Mutations in a minibinder against an AraC-like DNA-binding protein

Target, an AraC-like DNA-binding protein from Hyphomicrobiales: MDIGKASQQALSSALLEGLARFRAAGTGGSLVHGENLFSYCALAKERLIAIELPHPILGVVVSGAKEVWRGMNGSALRAGSLFVLPAKTKMDILNLPDESHGFYQSLILEVPDASVLLEASVPSTIADRRRAAVEPLQVELTPHLVDAVIHAASAIADGPAQSSVRRSRLTELLALLHGDPAARPMFDVSITGRVLGLIASDLSLDWRAPEVARMIGLSESTMRRRLAEEGISFAKLLRRERMLAARHLMAQRESAQAAAIAVGYASRAHFAKRFRAAFGSNPSTLRHSDLMLNG

Starting binder, 85 residues: MHFPGLSSRQYFEAYFVLNQFENKVKANGGKVDEADLAEAVEKLYALAVKAGQIKEEYKEMIRQIAEILPPEERKAFLAYLKELD

Predicted complex (target, then binder):
């Protein structure tokens, strides 16, 4: 709709005005605004090398500019740009403070279960193997999308008392994003997430890699390869989740024996050894003798 | 795996800590201030605790500091991490 449409510049300005409550000042690093909603801020030009996110993110450049490089493919994102960064993709990022205030800010929303919330099917990686051309990162703005971003961010920031409203706003936002190629990564389900979703249903079961692979529709070799690309093995993932669940149960005053049984350990001694290995040593006290400086 | 259990915010915060430490090393002519190193380690460990990471995971995250360190400090630091129990 070319006739009578708002310009992308006007939509960007409206987006920034609607997000004015999230403007930060004076501090680098992250600033939490609510569940899975935060800002990342920089006070000087910043280059982040080979960053790899665990989950896709939806972002707005609030102040300054961002460049994102995936190999030789660069994307320039100005203030008011809505963008998506994929998970598990090495990116070089340049964050540029604005010239007037010397401040870079992006507002970032993470929706780890976006496809579940929207009930969209996960695209097959085989179906997407048309040499996945480097997808654009910038989402095209529409008046409805601008409103949906503002409403979802505001609902999250207003707090947990309005959880049904928050869920409705997120669902609307995701529905509007689903049709944009730039937002496709938000709806990919990681192989780690698929496996976790299955084993978390009952950590006490004797989960075996071949059976888990079959249950998610993959060969064992494909599952192992894709988990390795995401930085974990099946055995490590299962052990990690069992140990975390056991710690949670014991924090809720369950006995060590009850926790061990609940997460699939028949031997209390074996469980105790694994638990100690997983949660031992505190590295926060670095000592001078641990640095072998020229002295 | 390198950083399971971290949210994207926690990834950005970890990288911010690393970048700030690298800037401090550069500002000090490439020399490592022990207090700056300890601060970077403590900040990364605090992220790990909040994220509920297990020891293997936070040791891998903290190991990233080694890429910033000069060769002798790097060797000592990696030995420290290996001995950390």
């Amino acid at each position: 709709m070319d006739i009578g449409k708002a310009s992308q510049q006007a939509l960007s300005s409206a987006l920034l005005e609607g997000l004015a409550r999230f403007r930060a000042a004076g501090t680098g690093g992250s600033l939490v605004h609510g569940e899975n909603l935060f800002s990342y801020c920089a006070l000087a030009k910043e280059r982040l090398i080979a960053i790899e996110l665990p989950h896709p993110i939806l972002g707005v450049v609030v102040s300054g500019a961002k460049e994102v490089w995936r190999g030789m493919n660069g994307s320039a994102l100005r203030a008011g740009s809505l963008f998506v960064l994929p998970a598990k993709t090495k990116m070089d990022i340049l964050n540029l403070p604005d010239e007037s205030h010397g401040f870079y800010q992006s507002l970032i929303l993470e929706v780890p279960d976006a496809s579940v919330l929207l009930e969209a099917s996960v695209p097959s990686t085989i179906a997407d193997r048309r040499r996945a051309a480097v997808e654009p990162l910038q989402v095209e703005l529409t008046p409805h999308l601008v409103d949906a971003v503002i409403h979802a961010a505001s609902a999250i920031a207003d707090g947990p008392a309005q959880s049904s409203v928050r869920r409705s706003r997120l669902t609307e936002l995701l529905a509007l994003l689903h049709g944009d190629p730039a937002a496709r990564p938000m709806f990919d389900v990681s192989i780690t997430g698929r496996v976790l979703g299955l084993i978390a249903s009952d950590l006490s079961l004797d989960w075996r890699a071949p059976e888990v692979a079959r249950m998610i529709g993959l060969s064992e070799s494909t599952m192992r390869r894709r988990l390795a690309e995401e930085g974990i093995s099946f055995a490590k993932l299962l052990r990690r989740e069992r140990m975390l669940a056991a710690r949670h149960l014991m924090a809720q005053r369950e006995s060590a024996q009850a926790a061990a049984i609940a997460v699939g350990y028949a031997s209390r001694a074996h469980f105790a050894k694994r638990f100690r290995a997983a949660f031992g040593s505190n590295p926060s006290t670095l000592r001078h003798s641990d640095l072998m400086l020229n002295g | 795996m390198h950083f399971p259990g971290l949210s994207s915010r926690q990834y950005f915060e970890a990288y911010f800590v690393l970048n700030q430490f690298e800037n401090k090393v550069k500002a000090n002519g490439g020399k490592v201030d022990e207090a700056d190193l300890a601060e970077a380690v403590e900040k990364l460990y605090a992220l790990a605790v909040k994220a509920g990471q297990i020891k293997e995971e936070y040791k891998e995250m903290i190991r990233q500091i080694a890429e910033i360190l000069p060769p002798e400090e790097r060797k000592a630091f990696l030995a420290y991490l290996k001995e950390l129990d």

All structures and binding outcomes here are computed, not measured. In the starting model, the binder's first helix lies across a hydrophobic target patch formed by Phe38, Tyr40, Leu53, Ile57 and Ile108, bordered by polar Ser30, Glu46 and Glu110. The rest of the binder meets the target's C-terminal region, mainly between Ala278 and Leu291.

Under the Ser8 to Val mutation, interaction with the target is predicted to be favoured over the starting design. In the first helix, serine hydrogen bonds to target Glu110 and the His55 backbone. Valine gives up the side-chain bonds but rests against target Pro54, His55, Ile57 and Glu110, suggesting that nonpolar packing is worth more here. This design becomes the running best.

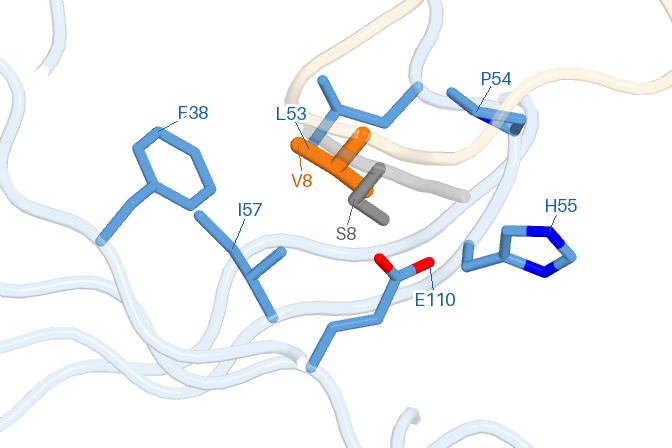
Ser8 to Val, old side chain gray and new orange, with target Phe38, Leu53, Pro54, His55, Ile57 and Glu110 in blue. Only one of the repeated predictions is pictured each time, with dashes for its possible hydrogen bonds; the discussion ignores those that don't recur across predictions.

Predicted consequence of Ile54 to Thr: greatly strengthened binding. This loop isoleucine lies against target Arg240, Leu244, Ala278 and Phe279, whereas threonine finds no lasting partner. The binder shifts, and its Arg9 gains a hydrogen bond to target Ser30. Releasing the loop may let the first helix seat better. The running best now carries Val8 and Thr54.

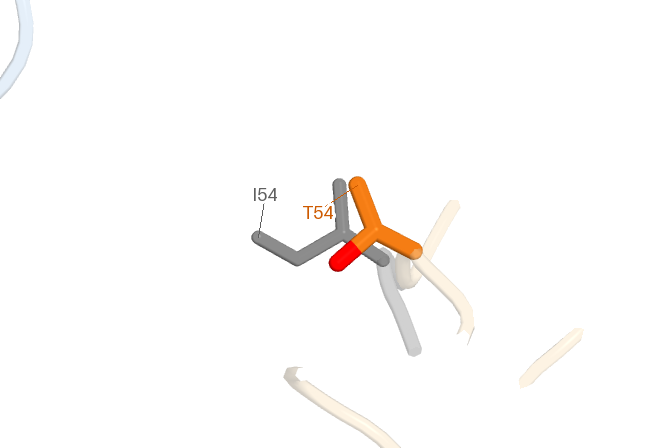
Ile54 to Thr, with the old binder overlaid on the new pose.

The binder is changed by Tyr11 to His and Tyr15 to Leu. What follows for predicted binding is severe impairment. Both sit in the first helix. His11 still touches target Pro54. Leu15 keeps target Ile51 but loses tyrosine's packing with Leu48 and Ile49 and its hydrogen bonds to that strand's backbone. The pose also moves, and this design alone cannot apportion the loss.

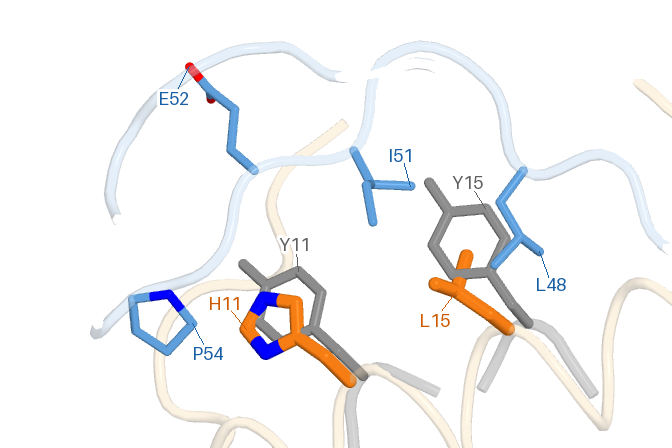
Tyr11 to His and Tyr15 to Leu, overlaid near target Leu48, Ile51, Glu52 and Pro54.

When Phe16 to Asn is introduced, the modelled complex is about as tight as the running best. The ring, on the first helix, covers target Gly28, Gly29 and Tyr40. Asparagine still touches target Tyr40 and hydrogen bonds to it and Glu46, perhaps offsetting the lost glycine contacts. Phe16 stays.

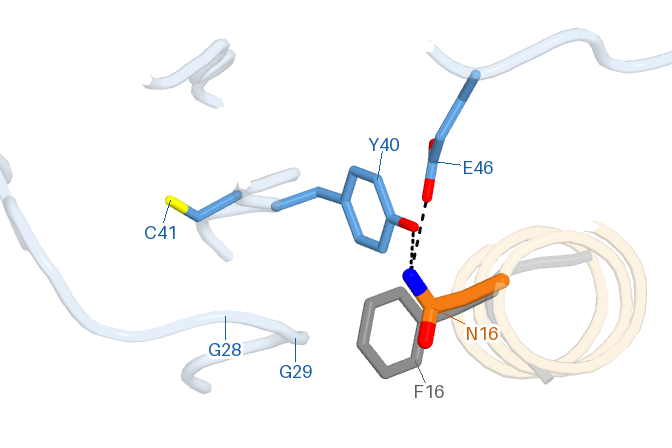
Phe16 to Asn, with target Gly28, Gly29, Tyr40 and Glu46.

With Phe12 to Val, this binder is expected to grip the target worse. Phenylalanine reaches from the first helix into target Phe38, Tyr40, Leu48, Ile51, Ile57 and Ile108. Valine reaches only Tyr40, probably leaving this hydrophobic pocket underfilled.

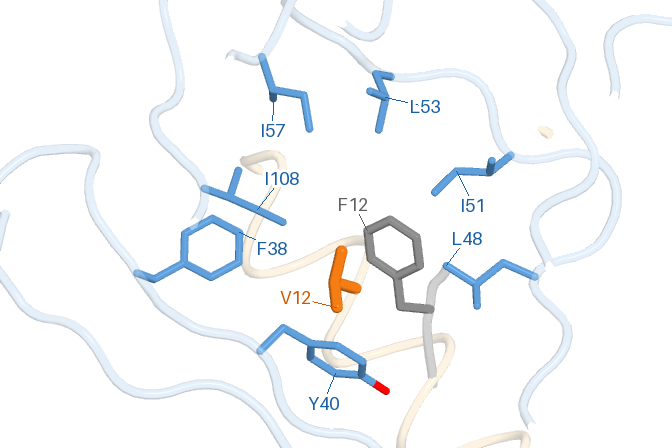
Phe12 to Val, with target Phe38, Tyr40, Leu48, Ile51, Ile57 and Ile108.

Once Glu13 to Asn is made, the predicted interaction is badly undermined. Both side chains hydrogen bond from the first helix to the backbone and side chain of target Ser30, but the shorter asparagine no longer packs against it. The binder moves, and its Tyr15 loses packing with target Ile49. Glutamate's reach and charge may help position the helix.

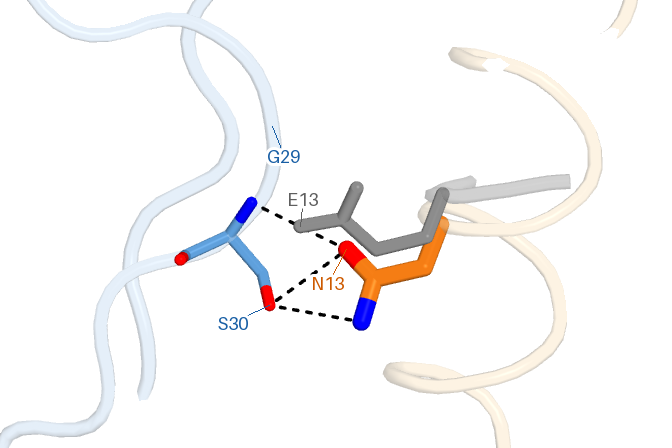
Glu13 to Asn, overlaid near target Gly29 and Ser30.

Under the Glu13 to Lys mutation, interaction is predicted to be strongly disfavoured. Lysine cannot accept hydrogen bonds as glutamate does, and it only grazes target Ser30 and Gly295. In the shifted pose, binder Phe12 loses target Ile51, Ile57 and Ile108, consistent with a positioning role for glutamate.

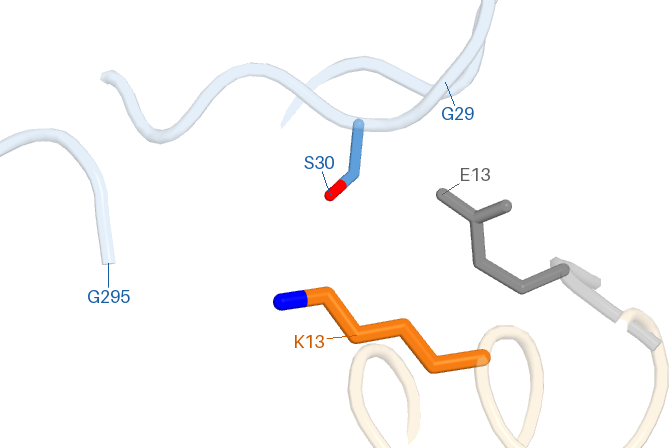
Glu13 to Lys, with target Gly29, Ser30 and Gly295.

Computed consequence of Tyr11 to His alone: weakened binding. Either ring touches target Pro54, but the binder moves, and its Phe12 trades target Leu48 and Ile51 for Leu53, so the cost may be indirect. The earlier pairing with Tyr15 to Leu shows a larger drop, suggesting that the leucine adds harm of its own.

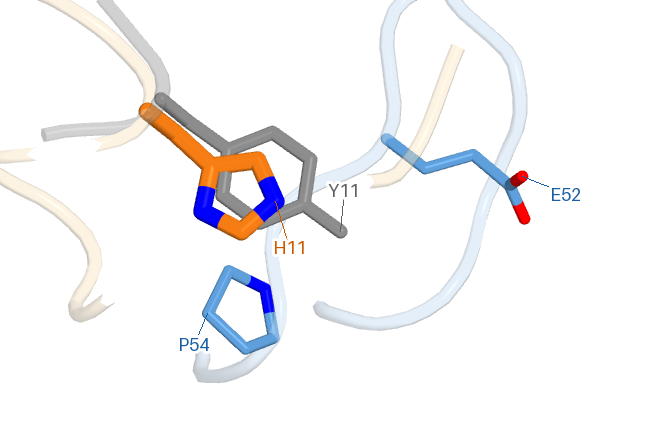
Tyr11 to His, overlaid near target Glu52 and Pro54.

The binder is changed by Arg9 to Ala, and what follows in the prediction is impaired binding. This first-helix arginine stretches along target Ser30, Val32 and Phe38 and hydrogen bonds to Ser30. Alanine touches Phe38 and bonds to Ser30 through its own backbone, but seems too short to cover that surface.

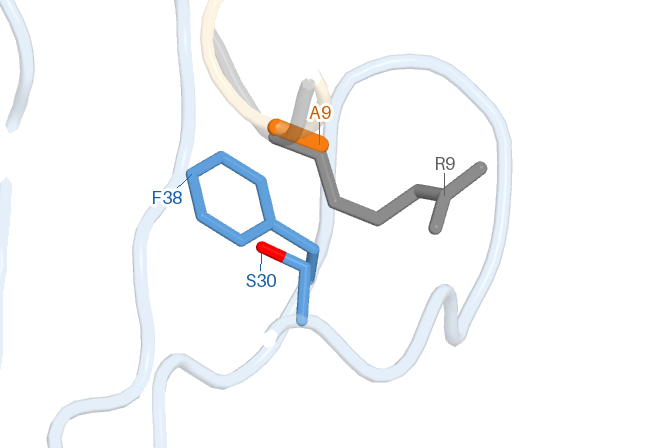
Arg9 to Ala, overlaid near target Ser30 and Phe38.

When Asn19 to Asp is introduced, the modelled complex is much weaker. Asparagine, further along the first helix, sits against target Glu46 and hydrogen bonds to the Arg47 backbone. Aspartate loses that bond and puts a negative charge beside Glu46, so repulsion is a likely contributor.

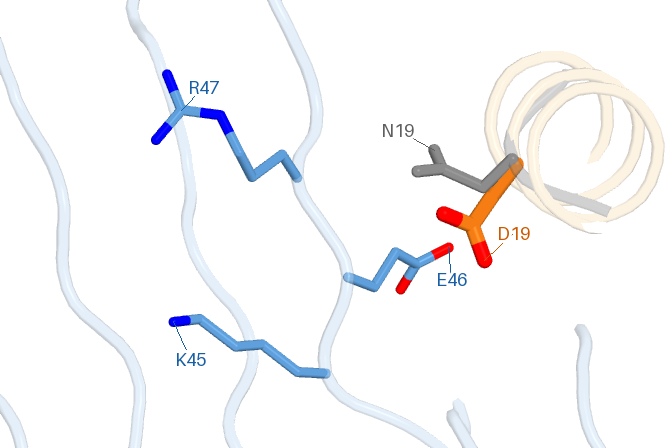
Asn19 to Asp, overlaid near target Lys45, Glu46 and Arg47.

With Phe12 to Leu, the binder's predicted grip is worse. Leucine keeps target Phe38 and Tyr40 but misses Leu48, Ile51, Ile57 and Ile108. As with valine, being hydrophobic appears insufficient without the ring's size and shape.

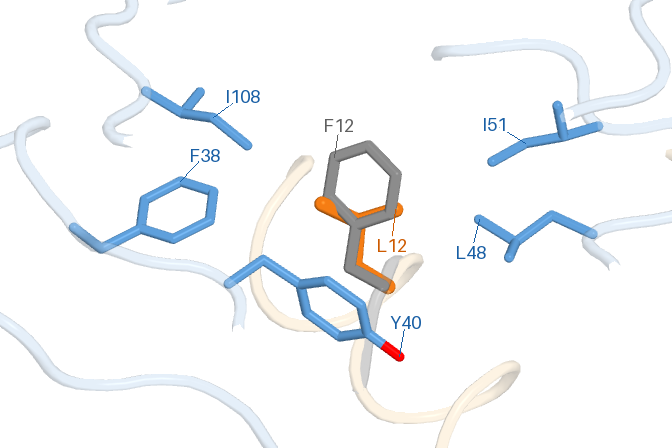
Phe12 to Leu, overlaid near target Phe38, Tyr40, Leu48, Ile51 and Ile108.

Once Arg9 to Leu and Tyr15 to Gln are made, the computed interaction is severely undermined. Leu9 keeps target Val32 and Phe38 but loses Ser30. Gln15 touches only target Leu48, giving up the packing and backbone hydrogen bonds at Ile49 and Ile51. The binder shifts, and either mutation could be responsible.

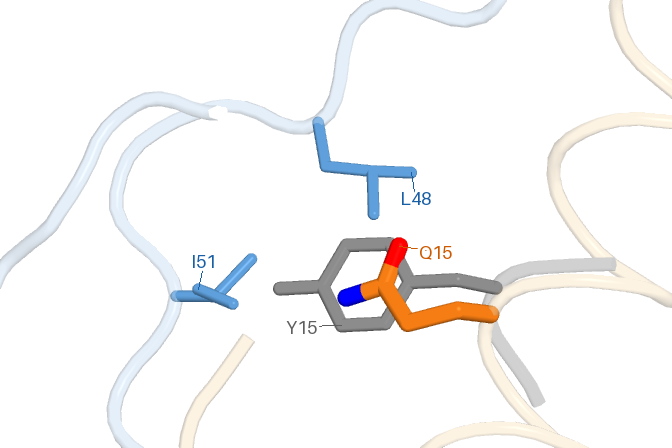
Tyr15 to Gln, overlaid near target Leu48 and Ile51.

Under Glu13 to Asp and Phe16 to Tyr, interaction is predicted to be heavily disfavoured. Tyr16 retains the ring's contacts with target Gly28, Gly29 and Tyr40. Asp13 keeps the hydrogen bonds to target Ser30 but loses the packing, as asparagine does. That resemblance hints at side-chain length, though neither mutation is isolated.

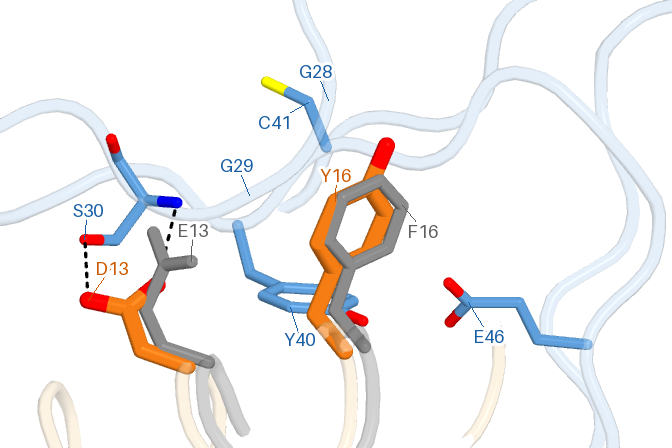
Glu13 to Asp and Phe16 to Tyr, overlaid near target Gly28, Gly29, Ser30 and Tyr40.

Predicted consequence of Leu6 to Phe and Glu22 to Asp: strengthened binding. Binder position 6, in a loop, only brushes target Pro54 before and after, and position 22, in the first helix, has no persistent contact either way. Binder Val49 gains packing with target Leu293, but the mutated residues' contacts do not explain the result. Both mutations join the running best.

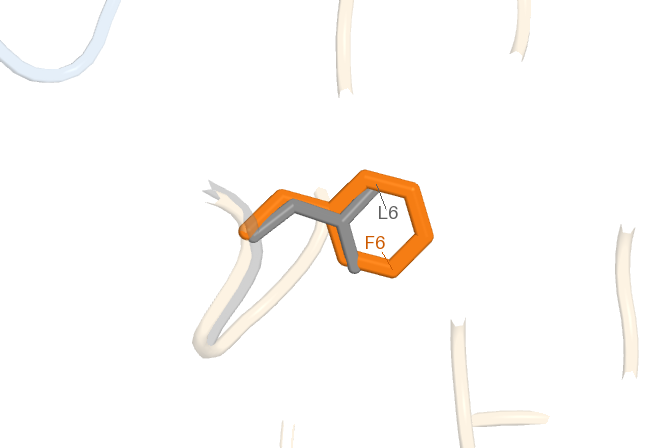
Leu6 to Phe, with the old binder overlaid on the new pose.

The best design overall carries Phe6, Val8, Asp22 and Thr54. Its interface is modelled with confidence, and it is predicted to bind far better than the start.

Final binder: MHFPGFSVRQYFEAYFVLNQFDNKVKANGGKVDEADLAEAVEKLYALAVKAGQTKEEYKEMIRQIAEILPPEERKAFLAYLKELD

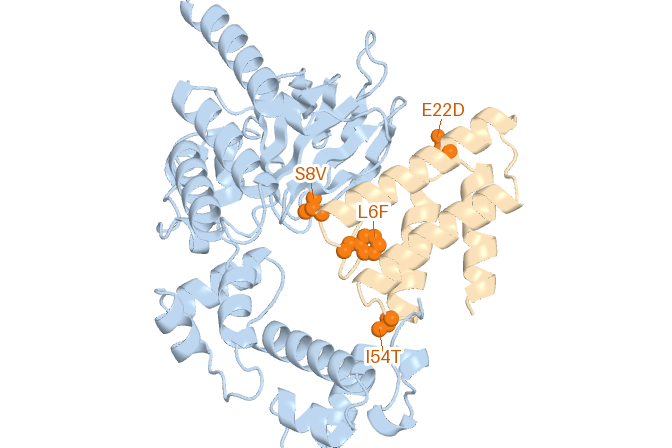
The final complex, target pale blue and binder pale orange, with side chains that differ from the start as orange spheres.

Against this target, the predictions favour an interface carried by the binder's first helix. They prefer a small nonpolar valine at position 8, phenylalanine at 12 to fill the pocket beside target Phe38 and Tyr40, tyrosine at 11 against target Pro54, and probably tyrosine at 15 to bond with the backbone of target Ile49 and Ile51. Around that core they favour the long Arg9 and Glu13 at target Ser30, and neutral Asn19 beside target Glu46. Binder position 16 accepts either phenylalanine or asparagine.

Elsewhere, the favoured design has threonine at loop position 54, free of the target, while binder Tyr45, Val49, Lys55 and Tyr58 gather around target Leu293. The predictions argue against smaller side chains at binder positions 9 and 12, histidine at 11, a shorter or positive residue at 13, and a negative charge at 19.